# Reading the Face of a Phage Protein, One Mutation at a Time

What makes a small protein hold on to a target? Our target today is a phage protein, possibly just one domain of it, and our binder is a 91-residue minibinder.

Target sequence: MTDFDEEELRIQNERKKNDLEQREKDDIKFVMDSEQGRRVVWGLLERGQVFGTCFNVDPNITAFNEGQRNLALVLFQRVMTHCPDQYLKMAAEASEQE

Starting design: SLALIKKAAEAALAKAKELKKKNPGLSKEELKEFLKEMGFVQFRKMAAEDEDDEDEEEDLYMSSEEYEEVKAMLAEIAAELIDEYMEELEQ

Folding the sequences together gives this model.
Amino acid sequence: MTDFDEEELRIQNERKKNDLEQREKDDIKFVMDSEQGRRVVWGLLERGQVFGTCFNVDPNITAFNEGQRNLALVLFQRVMTHCPDQYLKMAAEASEQE
Amino acid sequence: SLALIKKAAEAALAKAKELKKKNPGLSKEELKEFLKEMGFVQFRKMAAEDEDDEDEEEDLYMSSEEYEEVKAMLAEIAAELIDEYMEELEQ
């Protein structure tokens, strides 16, 4: 493989990464643009206990809760990275429905 | 570390200022909550990249104790930074 072939592969891989990142941004924005989407997202964040505690005297239950939280944190980070103003709207809506 | 938490909070403060400009009606309490949560996101990103944790960029594991401690520290720092910011706006 020549240096030219390696450069071409690197450029193609970088373009693929950029396309995937843009799709993730567009997808989370789409979800967060509706009240129904925000309700779905909020429910998952609550189930993952992003805003609560995973503490339990049984270490197996603690590990289970922490695993659920780690998954919910992936979603939370996408929301905060791409839609921080929609997070505020989502949180306000959740507060009103208590 | 406290130094990393403070660095994450400063990055989150920049985001909070942008948000306040776009949404002038945001309350001090809303900004403090936002800074705390955005700071936590920034902290996790920085902690995942900061070290010679060399092999991989993975989800950062945090014990429940670490999770609560970092959130509590960010809440304190957020309160101080937002109080200071809002005072500056009044001048």
């Amino acid at each position: 493989m020549t240096d030219f072939d390696e450069e071409e592969l690197r450029i193609q891989n970088e373009r693929k990464k950029n396309d995937l990142e843009q799709r993730e941004k567009d997808d989370i924005k789409f979800v967060m643009d509706s009240e129904q989407g925000r309700r779905v997202v909020w429910g998952l964040l609550e189930r993952g206990q992003v805003f609560g505690t995973c503490f339990n005297v049984d270490p197996n239950i603690t590990a289970f809760n922490e695993g659920q939280r780690n998954l919910a944190l992936v979603l939370f980070q996408r929301v905060m990275t791409h839609c921080p103003d929609q997070y505020l709207k989502m949180a306000a809506e959740a507060s009103e429905q208590e | 570390s406290l130094a990393l938490i403070k660095k994450a909070a400063e990055a989150a403060l920049a985001k909070a200022k942008e948000l306040k400009k776009k949404n002038p009606g945001l309350s001090k309490e809303e900004l403090k909550e936002f800074l705390k949560e955005m700071g936590f996101v920034q902290f996790r990103k920085m902690a995942a990249e900061d070290e010679d944790d060399e092999d991989e960029e993975e989800d950062l594991y945090m014990s429940s104790e670490e999770y609560e401690e970092v959130k509590a520290m960010l809440a304190e720092i957020a309160a101080e930074l937002i109080d200071e910011y809002m005072e500056e706006l009044e001048q």

Every structure and every change in binding discussed here is computed by a model; none of it has been measured.

## How the starting design sits

Picture three binder helices joined by loops. Helix 2 does much of the touching. Its F34 packs on the target's M80, P84 and L88, M38 on M80, V41 on F76, Q77 and M80, and E37 on F51 and F76. Further along, R44 packs on the target's L73 and hydrogen-bonds to Q77, while K45 hydrogen-bonds to T81.

On helix 1, L19 packs on the target's D85 and L88, and K22 forms a salt bridge with D85. L26, in the loop that follows, also packs on L88. At the other end, Y61 and S64 hydrogen-bond to the target's E66. Y67, on helix 3, packs on R69 and L73, and its side chain hydrogen-bonds to the backbone of V50, as does that of K71.

This design is our first baseline. A variant that is predicted to bind better replaces it; otherwise the baseline stays.

## Helix 2 and the target's 50s loop

If F40→H/R44→E/L60→K were the only difference from the baseline, would binding remain the same? No, it would be expected to decrease, and the baseline stays. R44 gives up its packing on the target's L73 and its hydrogen bond to Q77; E44 only grazes both. H40 loses a slight touch on L73, and residue 60 has no steady target contact before or after. Elsewhere, S64 now packs on E66 and E68 on T53. A plausible reason is that glutamate is shorter than arginine and carries the opposite charge, though three mutations share the result.

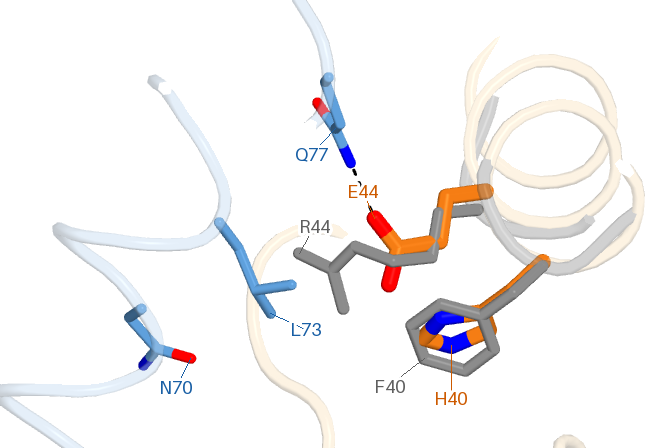
Close-up of F40→H and R44→E near the target's N70, L73 and Q77, with old side chains gray, new ones orange and target residues blue. Here and below, any dashes link polar atoms that lie close in one sampled model; only those that persist from model to model count as bonds in the text.

Would you expect E33→D/E68→Q to destabilise the binder–target complex? No, the complex is likely stabilised, and both mutations join the baseline. E33 had no steady target contact; D33 hydrogen-bonds to the target's Y87. E68 merely brushed G52 and T53, whereas the side chain of Q68 hydrogen-bonds to the backbone of G52 and packs on T53. Binder E57 also shifts, forming a salt bridge with the target's R78 but coming near the like-charged E24. The new hydrogen bonds may well explain the gain, but we can't say which mutation matters more.

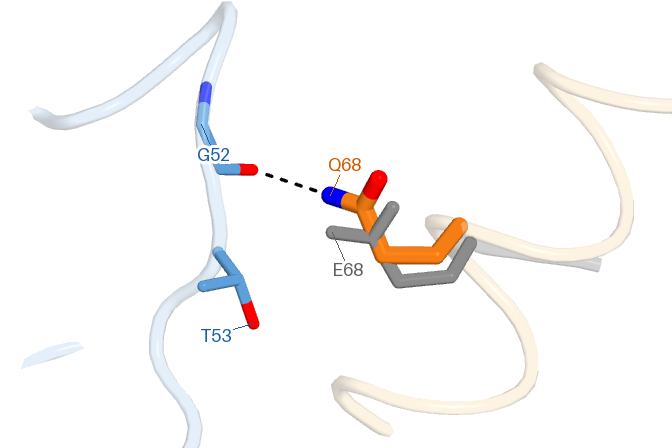
Close-up of E68→Q beside the target's G52 and T53.

Claim: the E30→Q/K71→R variant and the baseline bind the target about equally. True or false? False; the variant is predicted to bind better, and it becomes the baseline. Do its contacts tell us why? Not really. Residue 30 grazes the target's L88 either way. K71 gives up its hydrogen bond to the backbone of V50, and R71 only skims V50 and F51. E57 also loses both its salt bridge with R78 and its awkward closeness to E24. The positive charge at 71 is kept, but nothing visible accounts for the improvement.

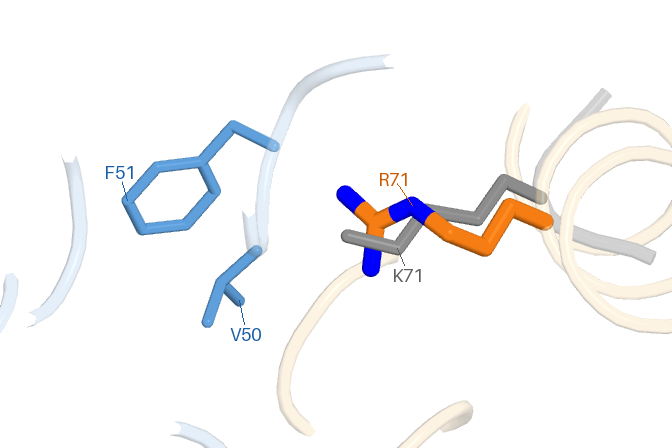
Close-up of K71→R beside the target's V50 and F51.

## Around the target's E66 and R69

If K45→M/S64→A were the only difference from the baseline, would binding remain the same? Yes, it is predicted to stay about the same, so neither mutation is kept. M45 still packs on the target's Q77 but loses the hydrogen bond that K45 made to T81. S64 bonded to E66 through both its side chain and its backbone; A64 keeps the backbone bond and packs on C54 and F55. Nearby, Y61 packs on E66 and E65 on F55. Perhaps the added packing makes up for the lost hydrogen bonds.

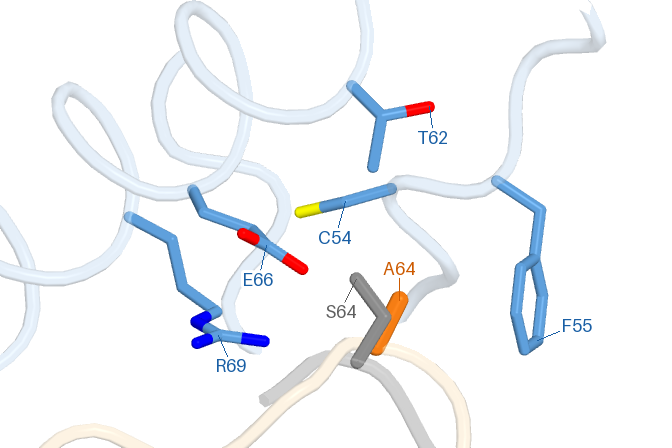
Close-up of S64→A among the target's C54, F55, T62, E66 and R69.

Would you expect E56→D/Y67→L to destabilise the complex? Yes, the complex is likely destabilised, and by a large margin; the baseline stands. E56 only grazed the target's K17, and D56 has no steady contact. Y67 did far more: it packed on R69 and L73 and hydrogen-bonded to the backbone of V50. L67 packs on R69 alone. S64 also loses both hydrogen bonds to E66, and D33 no longer packs on Y87. Leucine has no hydroxyl to replace tyrosine's hydrogen bond, which is a likely part of the loss.

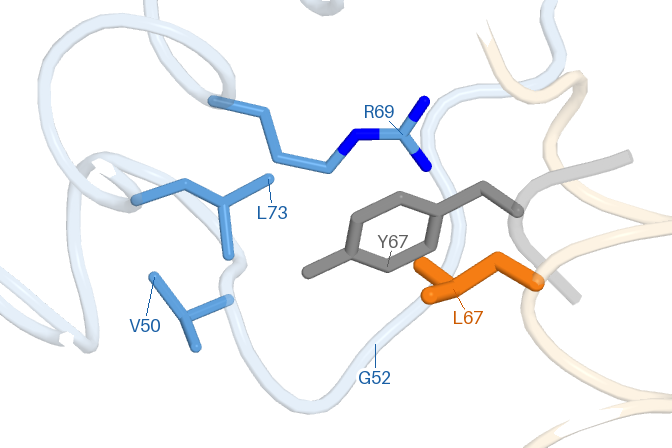
Close-up of Y67→L beside the target's V50, G52, R69 and L73.

## Helix 1, helix 2 and the target's 84–88 stretch

Claim: the L19→M/E54→Q variant and the baseline bind the target about equally. True or false? True, about equally, by prediction, and the baseline is unchanged. L19 packs on the target's D85 and L88; M19 touches both and adds P84. Residue 54 has no steady target contact in either form. Leucine and methionine are both nonpolar and not far apart in size, so the similar result is easy to accept.

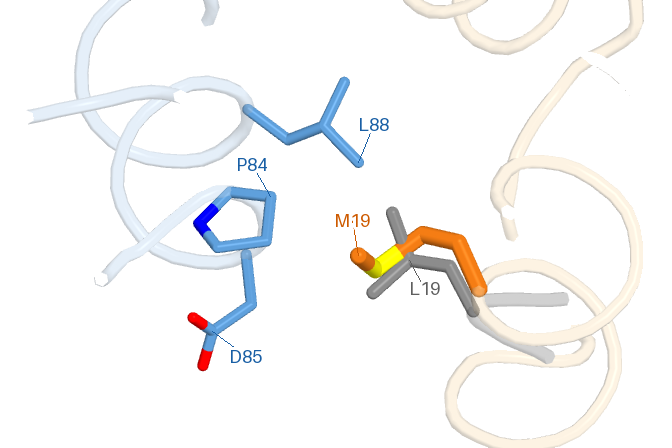
Close-up of L19→M beside the target's P84, D85 and L88.

If D33→L/S64→L were the only difference from the baseline, would binding remain the same? No, it would be expected to decrease, so the baseline holds. L33 still packs on the target's Y87, but D33's hydrogen bond is gone. L64 packs on F55, yet both of S64's bonds to E66 disappear, and Q68 loses its bond to the backbone of G52. F40 and R44 do pack on L73 now. Leucine's side chain can't form hydrogen bonds, which probably hurts, though the two positions can't be separated here.

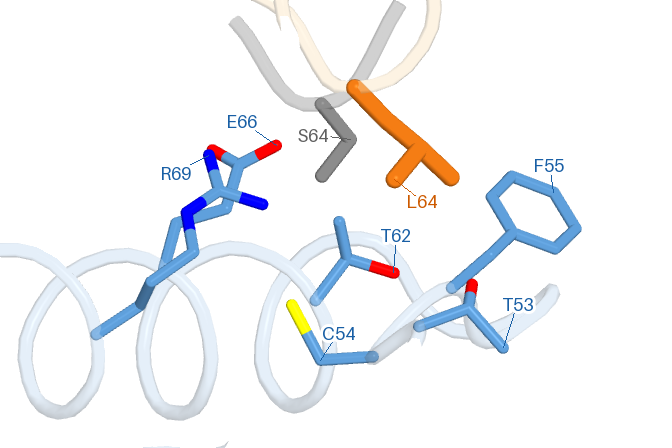
Close-up of S64→L among the target's T53, C54, F55, T62, E66 and R69.

Would you expect K7→E/L19→Q/K45→M to destabilise the complex? No, the complex is likely stabilised, and all three mutations are carried forward. Residue 7 has no steady target contact before or after. Q19 packs on the target's D85 and L88, just as L19 did. M45 keeps its packing on Q77 and gives up the hydrogen bond to T81. R44 gains packing on L73, while D33 and E37 stop packing on Y87; D33 keeps its hydrogen bond there. That is a mixed ledger, and the contacts don't explain the gain.

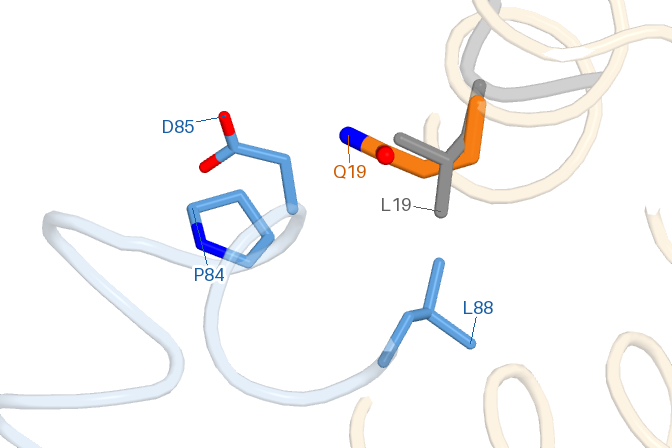
Close-up of L19→Q beside the target's P84, D85 and L88.

## The long loop and the start of helix 3

Claim: the E56→W/M62→Q variant and the baseline bind the target about equally. True or false? True, about equally, as far as the model can tell, and the baseline stays. Neither E56 nor W56 has a steady target contact. At position 62, the hydrogen bond to the target's R69 comes from the binder's backbone, and it survives the change. That likely explains why glutamine is tolerated there. E37 gains packing on Y87, and R44 loses its packing on L73.

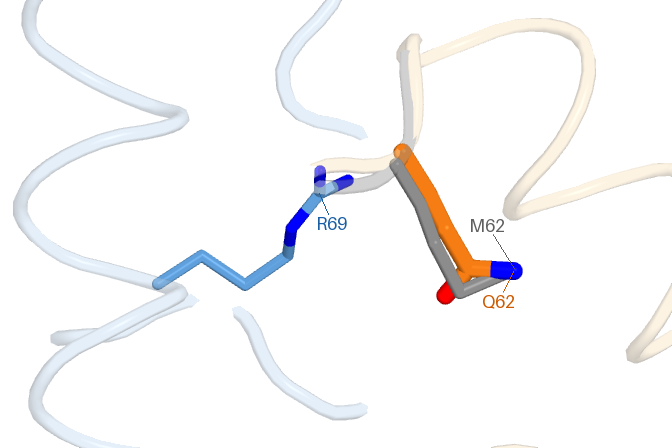
Close-up of M62→Q beside the target's R69.

If Q19→L/S64→D/Y67→V were the only difference from the baseline, would binding remain the same? No, it would be predicted to decrease sharply, and the baseline remains. L19 packs on the target's P84, D85 and L88, so that end still has contact. D64 swaps both bonds to E66 for a hydrogen bond and packing at T53. V67 only skims G52 and T53, losing R69, L73 and the bond to V50's backbone. D33's bond to Y87 and M62's backbone bond to R69 vanish too. Valine is smaller than tyrosine and has no hydroxyl, a likely contributor among three mutations.

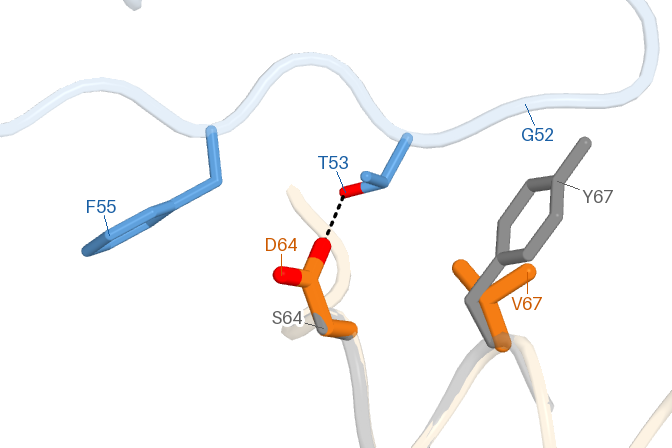
Close-up of S64→D and Y67→V near the target's G52, T53 and F55, with the old binder laid onto the new pose.

Would you expect M45→H/E57→W to destabilise the complex? No, complex stability likely stays the same, and the baseline is kept. M45 packed on the target's Q77, and H45 makes no steady contact. E57 sat near the like-charged E24; W57 packs on Q77 instead. R44 leaves L73 to pack on and hydrogen-bond to Q77, and D33 packs on Y87. The fresh contacts at Q77 may balance what M45 gave up.

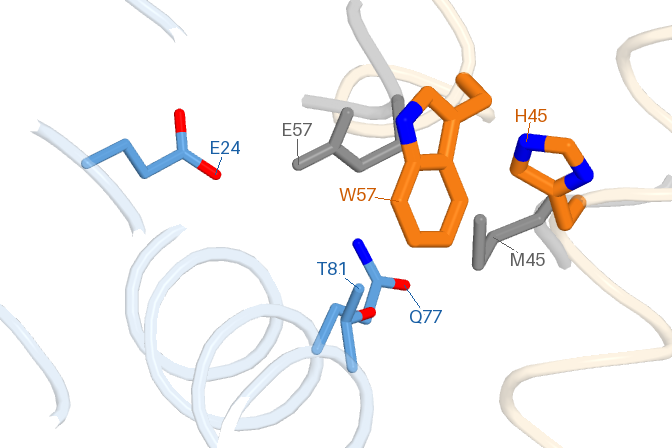
Close-up of M45→H and E57→W near the target's E24, Q77 and T81.

## The nonpolar patch at M80, P84 and L88

Claim: the F34→I/M62→H variant and the baseline bind the target about equally. True or false? False; the variant is predicted to bind far worse, so the baseline stands. The model can't settle on a trustworthy placement, which leaves no new contacts to read. In the baseline, F34 packs on the target's M80, P84 and L88, and M62 bonds to R69 through its backbone. Isoleucine is smaller than phenylalanine and not aromatic, so it may fill that patch poorly. Histidine's share remains unknown.

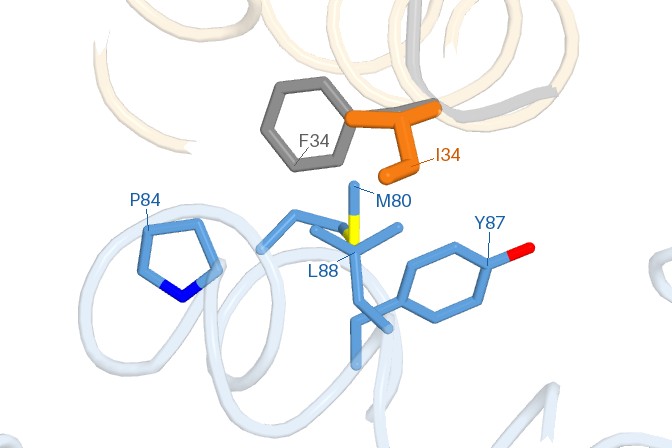
Close-up of F34→I near the target's M80, P84, Y87 and L88, with the variant laid onto the earlier design's pose.

If L26→F/Q68→M were the only difference from the baseline, would binding remain the same? No, a steep decrease is expected, and the baseline is retained. Once more the modelled placement is too uncertain to read. What was at stake? L26 packs on the target's L88, and Q68's side chain hydrogen-bonds to the backbone of G52. Methionine lacks the amide that makes that bond, which may contribute, but phenylalanine's added bulk at 26 could matter as much.

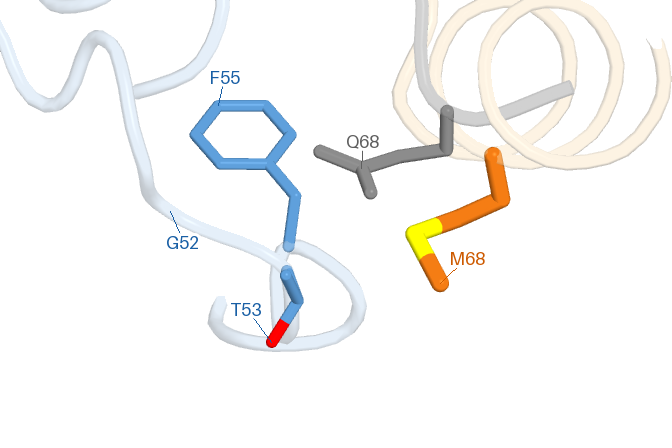
Close-up of Q68→M near the target's G52, T53 and F55.

## Back along helices 2 and 3

Would you expect E37→S/F40→Y/S64→M to destabilise the complex? Yes, the complex is likely destabilised, and the baseline stays. Yet look at the contacts. S37 loses the target's F51 but keeps F76, adds M80 and Y87, and hydrogen-bonds to Y87. Y40 packs on L73, which F40 only grazed. M64 packs on E66 and R69 and keeps the backbone bond to E66, losing only the side-chain one. D33 packs on Y87, R44 bonds to Q77 and Y67 packs on V50. On paper that looks richer, so the contacts don't explain the loss.

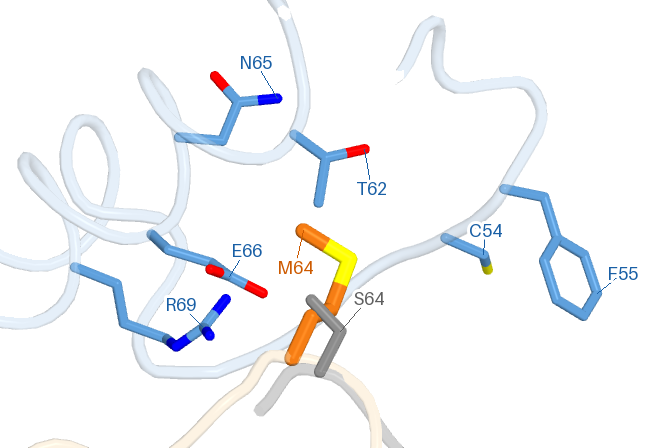
Close-up of S64→M among the target's C54, F55, T62, N65, E66 and R69.

Claim: the M45→K/Q68→E variant and the baseline bind the target about equally. True or false? True, about equally, by prediction, and the baseline is unchanged. Both positions return to their starting residues. K45 packs on the target's Q77 and regains the hydrogen bond to T81. E68 bonds to T53 rather than to the backbone of G52. E58 comes near the like-charged E24, and R44 loses its packing on L73. The gains and losses may simply offset each other.

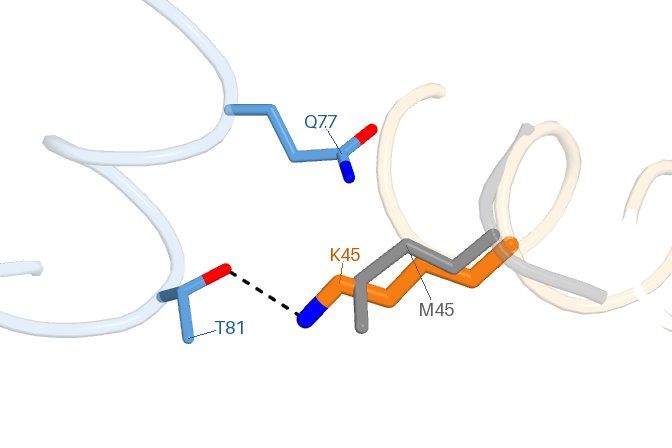
Close-up of M45→K beside the target's Q77 and T81.

If E37→D/Y67→F were the only difference from the baseline, would binding remain the same? No, it would be predicted to fall sharply, so the baseline stays. F67 still packs on the target's R69 and L73 and even adds V50; what it loses is the hydrogen bond to V50's backbone. D37 gives up F51, keeps F76, and packs on and bonds to Y87, while D33 loses its own bond there. F40 packs on L73. Phenylalanine is tyrosine without the hydroxyl, so that missing group is a likely factor, though E37→D may share the blame.

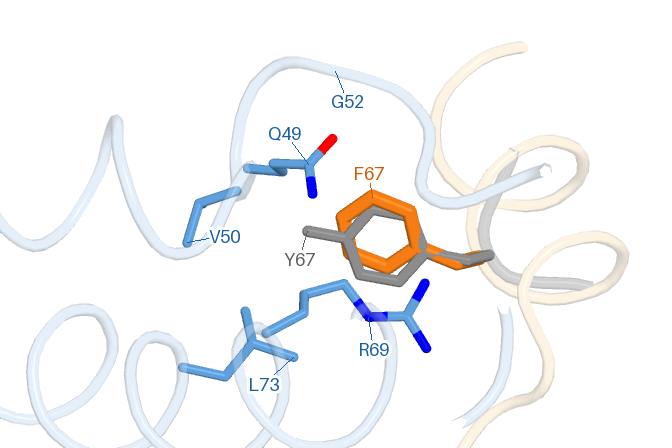
Close-up of Y67→F near the target's Q49, V50, G52, R69 and L73.

Would you expect F40→L/R44→K to destabilise the complex? No, complex stability likely stays the same, and neither mutation is adopted. L40 grazes the target's L73 just as F40 did. K44 packs on L73 like R44 and adds a hydrogen bond to Q77. E37 also packs on Y87, Y67 packs on V50, and R71 bonds to V50's backbone. Lysine keeps arginine's positive charge and much of its length, which probably helps it stand in.

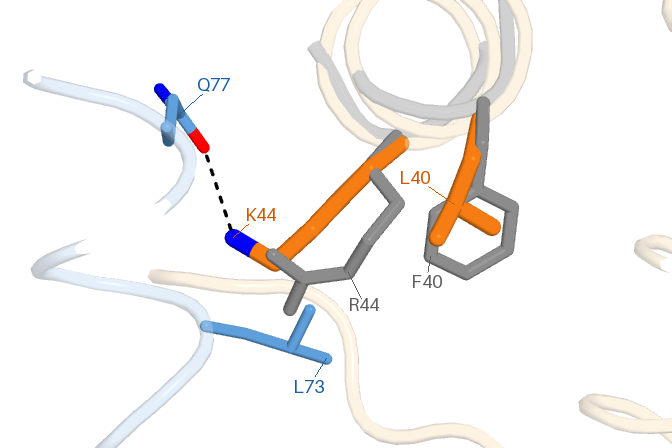
Close-up of F40→L and R44→K beside the target's L73 and Q77.

Claim: the E57→A/Y67→L variant and the baseline bind the target about equally. True or false? False; the variant is predicted to bind worse, and the baseline stands. A57 removes the like charge near the target's E24, but L67 packs only on R69, losing L73 and the bond to V50's backbone. F40 packing on L73 and R71 bonding to V50's backbone don't rescue it. The loss of tyrosine's hydroxyl is again a reasonable suspect.

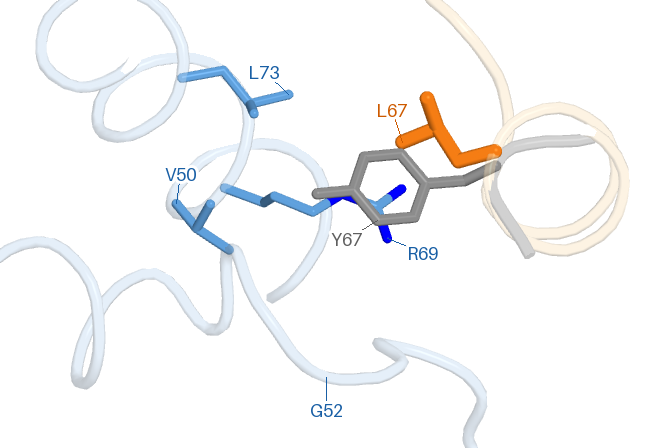
Close-up of Y67→L beside the target's V50, G52, R69 and L73.

So where have we arrived? The best design is the baseline set by K7→E/L19→Q/K45→M, which also carries E33→D, E68→Q, E30→Q and K71→R. It is predicted to bind far better than the starting design, with a confidently modelled interface.

Final design: SLALIKEAAEAALAKAKEQKKKNPGLSKEQLKDFLKEMGFVQFRMMAAEDEDDEDEEEDLYMSSEEYQEVRAMLAEIAAELIDEYMEELEQ

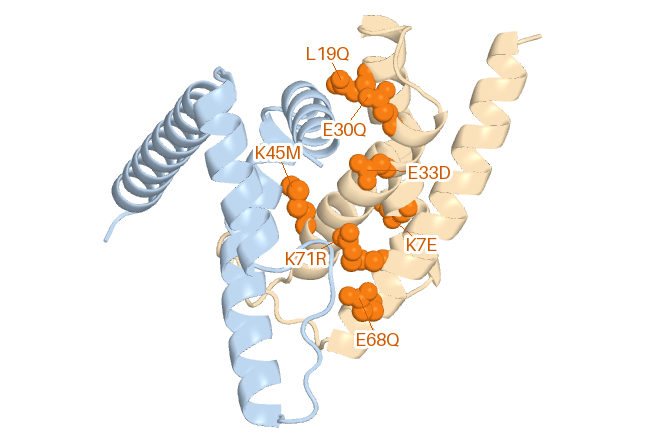
The whole final complex, with the target pale blue, the binder pale orange and the side chains that differ from the start shown as orange spheres.

## What this target wants from a binder

Start with Y67. The predictions favor keeping tyrosine: leucine, valine and phenylalanine all come out worse, each time alongside other mutations. All of them lose the hydrogen bond to V50's backbone, even when the packing survives. A side chain here should offer both an aromatic ring and a hydroxyl.

Next comes the target's nonpolar patch at M80, P84 and L88. The predictions favor phenylalanine at 34 and leucine at 26, although each was changed only once, with a partner. M38 and V41 pack here too, but were never tested. At 19, on the edge of the patch, leucine, methionine and glutamine all keep contact with D85 and L88.

At 64, near the target's E66, small looks safer. Serine and alanine do about equally well, while the variants with leucine, methionine or aspartate fare worse, always in company. At 44, a long, positively charged side chain suits L73 and Q77; lysine is tolerated, and the variant with glutamate is worse. At 33, aspartate is favored for its bond to Y87, and the variant with leucine loses ground. E37 is best left alone for now, since both variants that change it do worse.

Other positions are more forgiving. Residue 45 accepts lysine, methionine or histidine in pairs that come out neutral. Residue 68 does well with glutamine, but a return to glutamate is also neutral in its pair, so glutamine's advantage remains uncertain. At 62, where the backbone makes the bond, glutamine is tolerated.

What should a designer avoid? Trading away Y67's hydroxyl, shrinking F34, or putting a negative charge at 44. And be wary of simply counting contacts: some variants gain them and are still predicted to bind worse.